User: The target is a serine/threonine protein kinase from Cyanophyceae, and I have a 66-residue minibinder for it.

Target: MTIKLPGYKIKQKLYEGTRTLVYRGIRATESQTVVLKFMRNEYPTFNELLHFRNQYTITKNLNLPGVVKSLNLEIYRNGYALVMEDNGAISLDKYDSLDLTTCLKIGIQIADILHKLYQMID

Starting binder: DIIFIYLDAGGYNEDYEDEAEEAVKGSDDDPALAYQLIEEVAKNGTPEERKILLSILAYMVDKVFS

The two are predicted to dock like this:
Amino acid sequence: MTIKLPGYKIKQKLYEGTRTLVYRGIRATESQTVVLKFMRNEYPTFNELLHFRNQYTITKNLNLPGVVKSLNLEIYRNGYALVMEDNGAISLDKYDSLDLTTCLKIGIQIADILHKLYQMID
Amino acid sequence: DIIFIYLDAGGYNEDYEDEAEEAVKGSDDDPALAYQLIEEVAKNGTPEERKILLSILAYMVDKVFS
Repeated sequence: MTIKLPGYKIKQKLYEGTRTLVYRGIRATESQTVVLKFMRNEYPTFNELLHFRNQYTITKNLNLPGVVKSLNLEIYRNGYALVMEDNGAISLDKYDSLDLTTCLKIGIQIADILHKLYQMID
Repeated sequence: DIIFIYLDAGGYNEDYEDEAEEAVKGSDDDPALAYQLIEEVAKNGTPEERKILLSILAYMVDKVFS
């Protein structure tokens, strides 16, 4: 399957999930490296569409360490592709083995992120 | 360095959602409980159990957008 998004040069695949595909790419007009999250389902449900819109809306103006900021929400087929900053993030499933120290670091960061998000949204 | 984690962890197990949500909700009232749970799994868990815990936490962040 070849993914195309007008205005972007698609590069390497970062993650293949059950509902999304994630690529590193370049925003053509600015030569800016970005992360692109595509809906895998060609005919997304209402909840899938809402999920992408919410991630865009919540994170576009968010300056929270550990949360990747959204730059744009593009039309992709019958749904969306979410354009995000490329800060060198990697997928959690790319960790082959989690030693104690790494598990603590990541776990504490995620818990802190979750706490702050609930405070902000609730 | 801050580890930026992109979420769609594909391997999460919904059976752990209630436990993870209770731990995080407890951290609103007592944040030490969430970190204590993470510390316990990091110290006593297998590498696979550690990955499962982190996947559940990552799923919970992603679910905020639902």

What is the site like?

Advisor: It is largely helical, spanning target Leu100 to Ile121 and His51 to Thr59, with neighbouring strands and loops. All structures and binding effects discussed here are computed, not measured. Each binder mutant is compared with the reference, the best design so far.

User: If Phe4 to Gly and Ser27 to Asp go into the binder, is the complex more or less stable?

Advisor: Far less stable, by prediction. Phe4 only grazes target Val67 and its surroundings, and Ser27 has no steady partner, so their contacts don't explain why the mutant cannot be placed reliably.

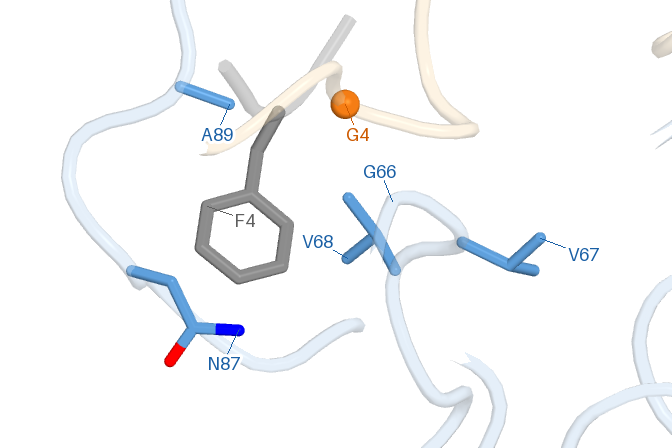
Phe4 to Gly is overlaid on the earlier pose, old residue gray and new orange, with target Gly66, Val67 and Ala89 in blue. In every panel, a dashed line is a polar contact in that particular model; the text follows the consensus of the predictions, so the two can differ.

User: True or false: Leu54 to Phe with Phe65 to Arg boosts affinity.

Advisor: False; predicted affinity falls sharply, and no dependable pose emerges. Leu54 sits among target Leu92, Leu98, Cys103 and Ile106, while Phe65 lies against target Ile58 and Thr59. Crowding the former patch or bringing charge to the latter could be responsible.

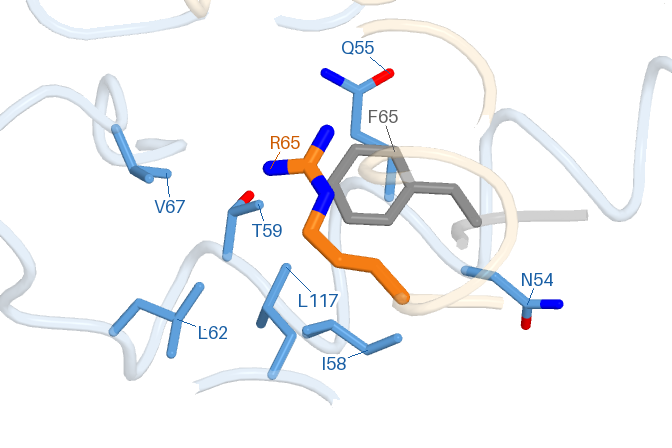
Phe65 to Arg is shown beside target Asn54, Ile58 and Thr59.

User: Say what Pro47 to Leu, Val64 to Trp and Phe65 to Ser do to the interaction.

Advisor: They are expected to loosen it greatly, leaving the binder's placement uncertain. Pro47 is peripheral, but tryptophan may not fit where Val64 meets target Tyr118 and Ile121, and serine lacks Phe65's nonpolar surface.

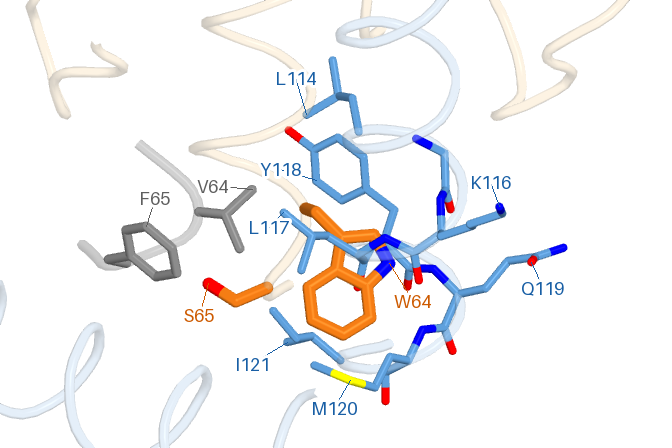
Phe65 to Ser and Val64 to Trp are overlaid on the earlier pose near target Leu117, Tyr118 and Ile121.

User: With Lys43 to Phe, Arg50 to Gln and Leu54 to Arg, is the complex more or less stable?

Advisor: Much less stable as modelled, with no convincing arrangement. Lys43 and Arg50 both rest on target Leu100. Charge in Leu54's hydrophobic niche is a plausible cause, though it isn't isolated.

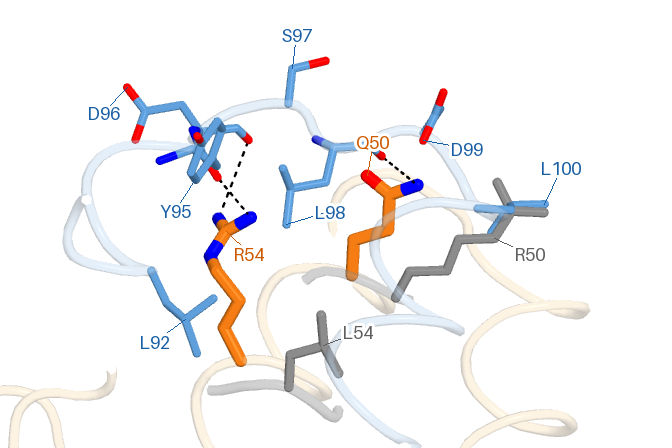
Leu54 to Arg and Arg50 to Gln appear with target Leu92, Leu98 and Leu100.

User: True or false: Met60 to Gly raises affinity.

Advisor: False; computed affinity goes down. Methionine covers target Leu114, which glycine hardly reaches. New contacts with target His115 apparently don't compensate, and glycine may also weaken the binder's third helix.

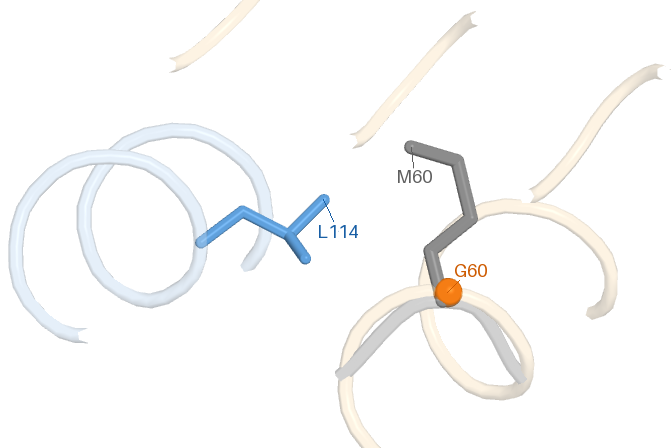
Met60 to Gly is shown with target Leu114.

User: What does Ile38 to Met do to the interaction?

Advisor: It loosens the predicted interaction. From the binder's second helix, Ile38 nestles against target Gly107, whereas methionine finds no lasting contact. Its flexible chain may settle poorly over the space a glycine leaves.

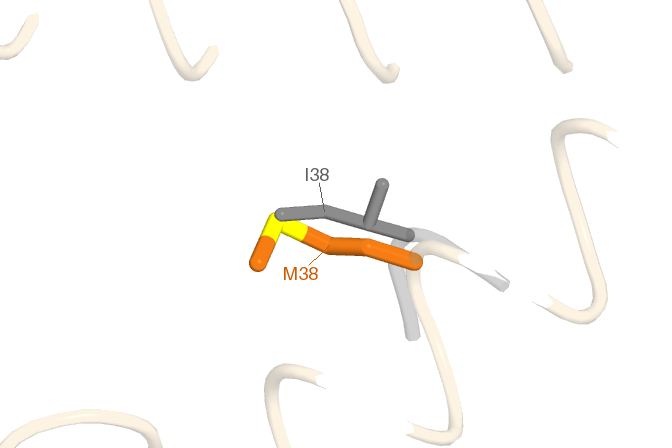
Ile38 to Met is shown with the old binder overlaid on the new pose.

User: Would Ile5 to Met and Leu54 to Trp make the complex more or less stable?

Advisor: Far less stable in the prediction, which yields no trustworthy pose. Ile5 leans on target Ile110 from a loop. Tryptophan may overfill Leu54's niche, but either mutation could contribute.

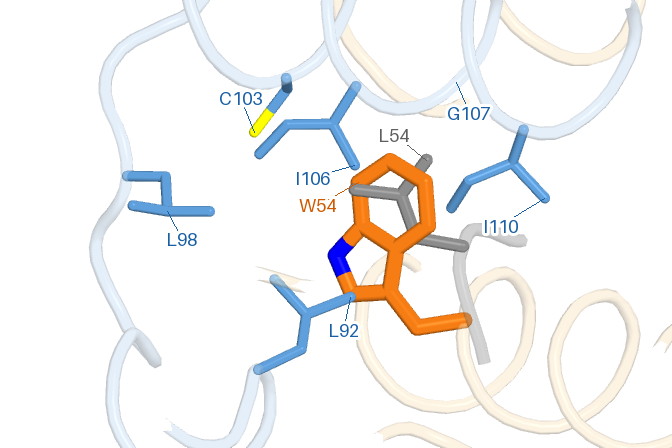
Leu54 to Trp appears among target Leu92, Leu98, Cys103 and Ile106.

User: True or false: Met60 to Asp improves affinity.

Advisor: False; expected affinity drops. Aspartate still reaches target Leu114, but a carboxylate is a poor partner for leucine. Together with the glycine result, this suggests a need for nonpolar surface here.

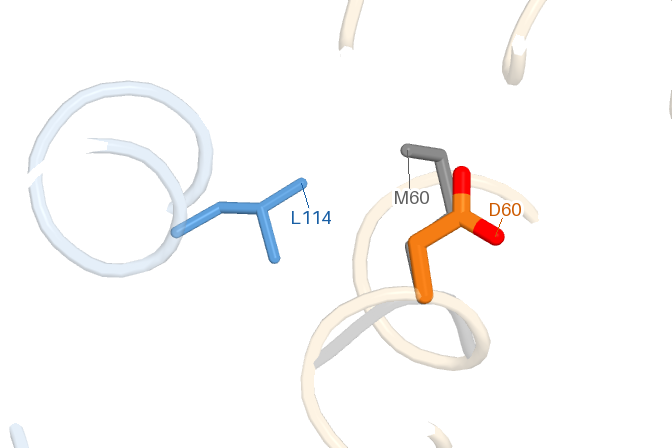
Met60 to Asp is shown with target Leu114.

User: Say what Tyr6 to Asp does to the interaction.

Advisor: It loosens the modelled interaction. This loop tyrosine lies against target Val22 and Met84, while aspartate merely brushes target Lys37. Losing the ring's hydrophobic contact probably accounts for it.

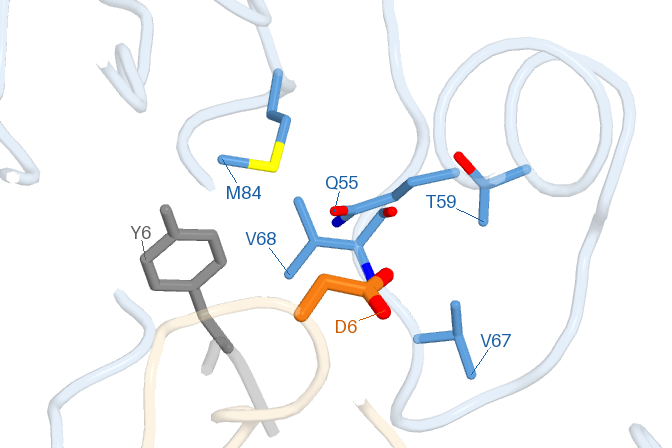
Tyr6 to Asp appears near target Val68 and Met84, with the old binder overlaid on the new pose.

User: If Ile38 to Leu goes in, is the complex more or less stable?

Advisor: More stable, by prediction, and this mutant becomes the reference. Leucine keeps the contact with target Gly107 and adds target Leu104 and Ile108. Since isoleucine and methionine are also hydrophobic, shape seems decisive: leucine branches farther from the backbone.

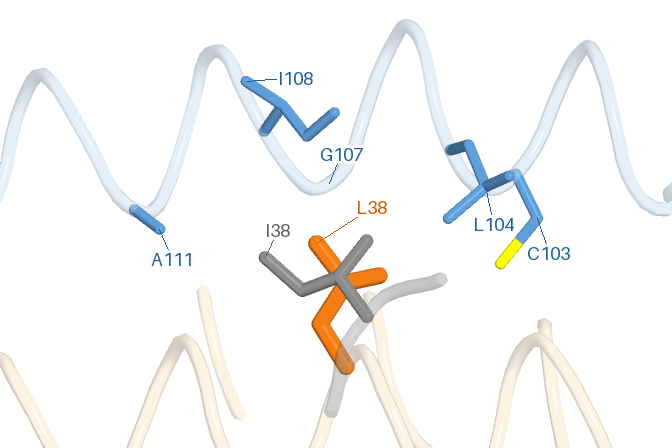
Ile38 to Leu is shown against target Leu104, Gly107 and Ile108.

User: True or false: Gly11 to Met, Leu38 to Ile and Val64 to Ala boost affinity.

Advisor: False; predicted affinity falls steeply. Reverting position 38 gives up target Leu104 and Ile108, which likely explains part of it. Met11 makes only glancing contacts, and Ala64 still meets target Tyr118.

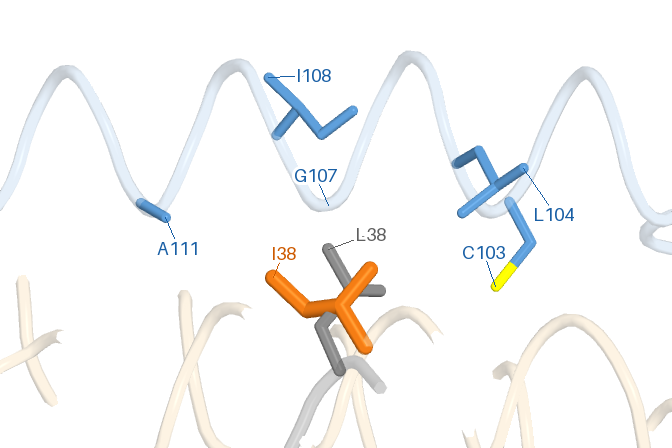
Leu38 to Ile is shown against target Leu104, Gly107 and Ile108.

User: What does Leu7 to Ile do to the interaction?

Advisor: Nothing notable; the computed interaction holds, and the reference stays. This loop position loses its contact with target Ile110, which therefore seems dispensable.

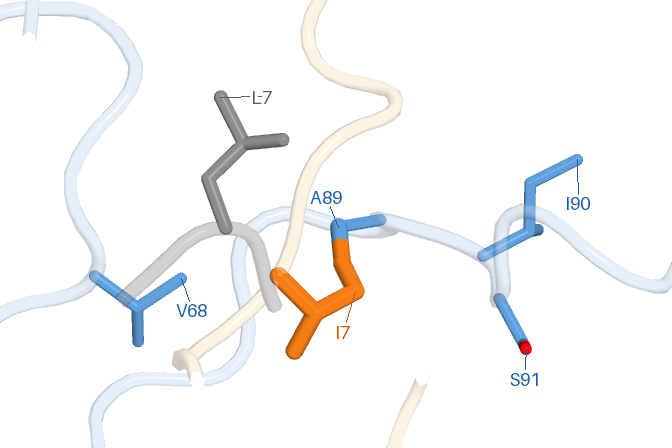
Leu7 to Ile appears near target Val68 and Ile90, with the old binder overlaid on the new pose.

User: With Gly11 to Met, Arg50 to Gln and Val64 to Ala, is the complex more or less stable?

Advisor: Much less stable as computed, with no reliable placement. In the reference, Gly11 skims target Ser91, Arg50 hydrogen-bonds to target Leu98's backbone, and Val64 touches target Tyr118. Their effects can't be separated here.

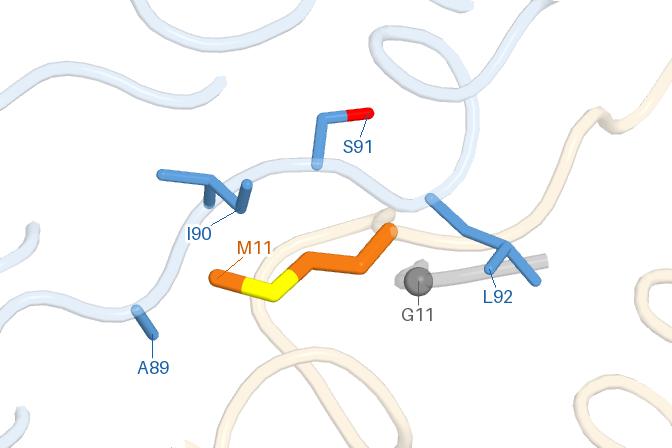
Gly11 to Met is shown near target Ser91 and Leu92.

User: True or false: Pro47 to Leu, Lys51 to Glu and Asp62 to Asn increase affinity.

Advisor: False; modelled affinity plunges, and the pose is unresolved. Pro47 makes little contact, but Lys51 hydrogen-bonds to target Tyr95's backbone and Asp62 to target His51. Glutamate cannot replace lysine as a donor, which may contribute.

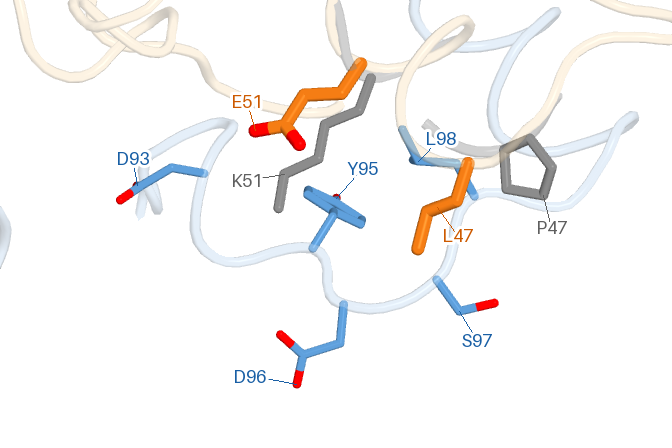
Lys51 to Glu and Pro47 to Leu appear beside target Asp93, Tyr95 and Leu98.

User: Say what Ile5 to Val, Leu7 to Ile and Phe65 to Val do to the interaction.

Advisor: They tighten the predicted interaction, and all three enter the reference. Val5 trades faint contacts for packing against target Leu92. Val65 keeps target Thr59 and gains target Leu117, while binder Ser66 takes over the ring's contacts with target His51 and Gln55. Ile7 is neutral alone, so the valines are likelier contributors, though neither is isolated.

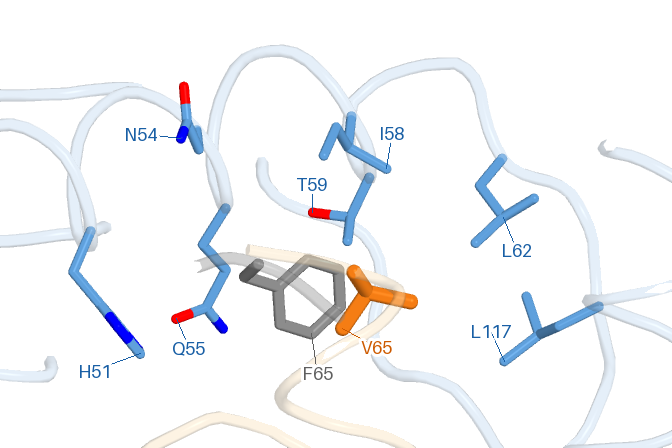
Phe65 to Val is shown with target Gln55, Thr59 and Leu117.

User: Would Asp15 to Leu, Tyr35 to Arg and Ala58 to Leu make the complex more or less stable?

Advisor: Far less stable, by prediction, and the binder shifts. Arg35 meets target Ile108 but loses tyrosine's contact with target Ala111 and hydrogen bond to target Asp112. Leu58 presses on target Ile110, possibly displacing the binder, and Leu15 finds no steady partner.

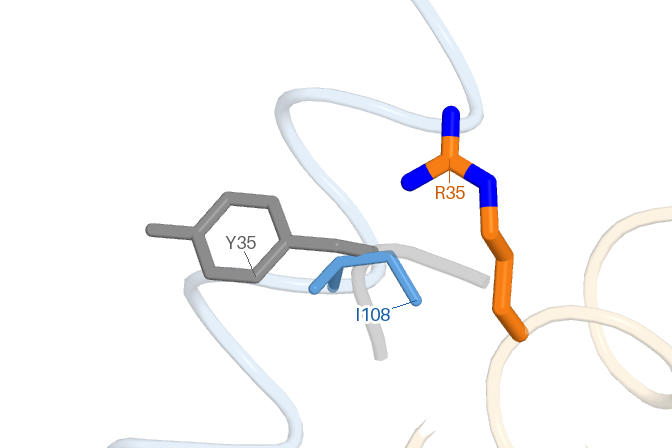
Tyr35 to Arg appears beside target Ile108, with the old binder overlaid on the new pose.

User: True or false: Ile2 to Thr boosts affinity.

Advisor: False; computed affinity drops greatly. Both residues only graze target Gln109, so the contacts don't explain it.

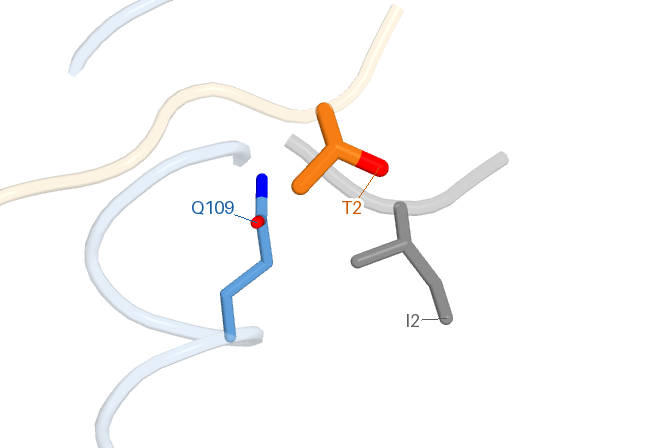
Ile2 to Thr is shown near target Gln109.

User: What do Asp30 to Leu and Arg50 to Gln do to the interaction?

Advisor: They tighten the modelled interaction, and both join the reference. Asp30 scarcely reaches target Tyr118, whereas Leu30 lies against it and hydrogen-bonds to it through its own backbone. Gln50 loses target Leu98 but keeps target Leu100 and Cys103. The new leucine contact could explain the gain, but neither mutation is tested alone.

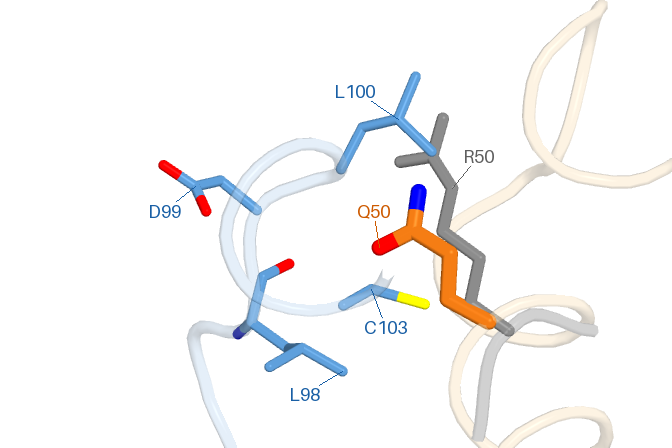
Arg50 to Gln is shown with target Leu98, Leu100 and Cys103.

User: If Tyr6 to His, Ala9 to Pro and Gly11 to Met go in, is the complex more or less stable?

Advisor: Less stable, as predicted. Tyr6 now contacts target Val22, Val35, Val68 and Ala89 and pairs with target Ile90's backbone; histidine exchanges these for target Asn87. Pro9 gains target Gln55 and Val67, and Met11 target Val22 and Ser91, apparently without making up the difference.

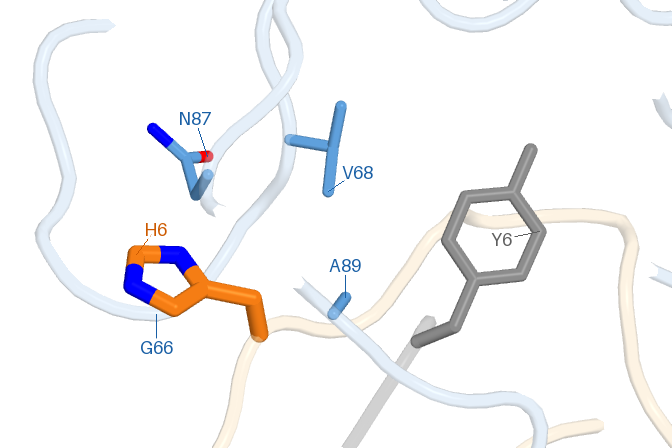
Tyr6 to His appears near target Val68, Asn87 and Ala89, with the old binder overlaid on the new pose.

User: Which design is best overall?

Advisor: The one carrying Ile5 to Val, Leu7 to Ile, Asp30 to Leu, Ile38 to Leu, Arg50 to Gln and Phe65 to Val. It is predicted to bind far better than the start, with a confidently modelled interface.

Final binder: DIIFVYIDAGGYNEDYEDEAEEAVKGSDDLPALAYQLLEEVAKNGTPEEQKILLSILAYMVDKVVS

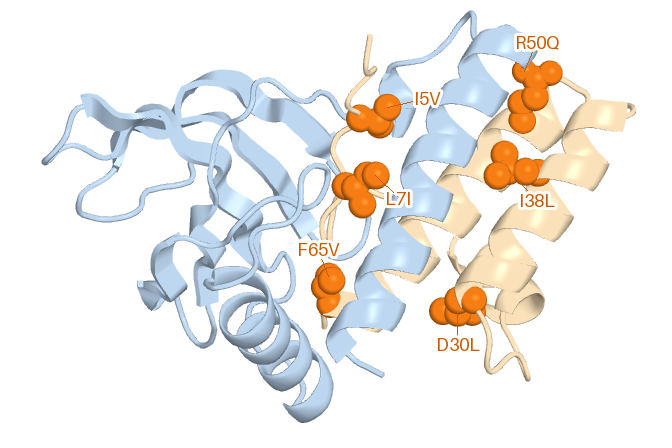
The final complex shows the target in pale blue and the binder in pale orange, with mutated side chains as orange spheres.

User: What does this target want from a binder?

Advisor: The predictions favor well-fitted nonpolar side chains along the target's helices: binder Leu38 over target Gly107, Leu54 beside target Cys103 and Ile106, and Met60 on target Leu114. Binder Leu30 on target Tyr118 and Val65 by target Leu117 also suit, though their support comes from combined mutations. The predictions also favor tyrosine at binder position 6 and, for unclear reasons, isoleucine at 2. Binder Glu14, Tyr35 and Asp62 supply hydrogen bonds to target Thr20, Asp112 and His51, respectively.

In the binder, they disfavor aspartate at 6 or 60, glycine at 60 and methionine at 38. Less certainly, they argue against aromatic bulk or charge at 54 and polar residues at 65.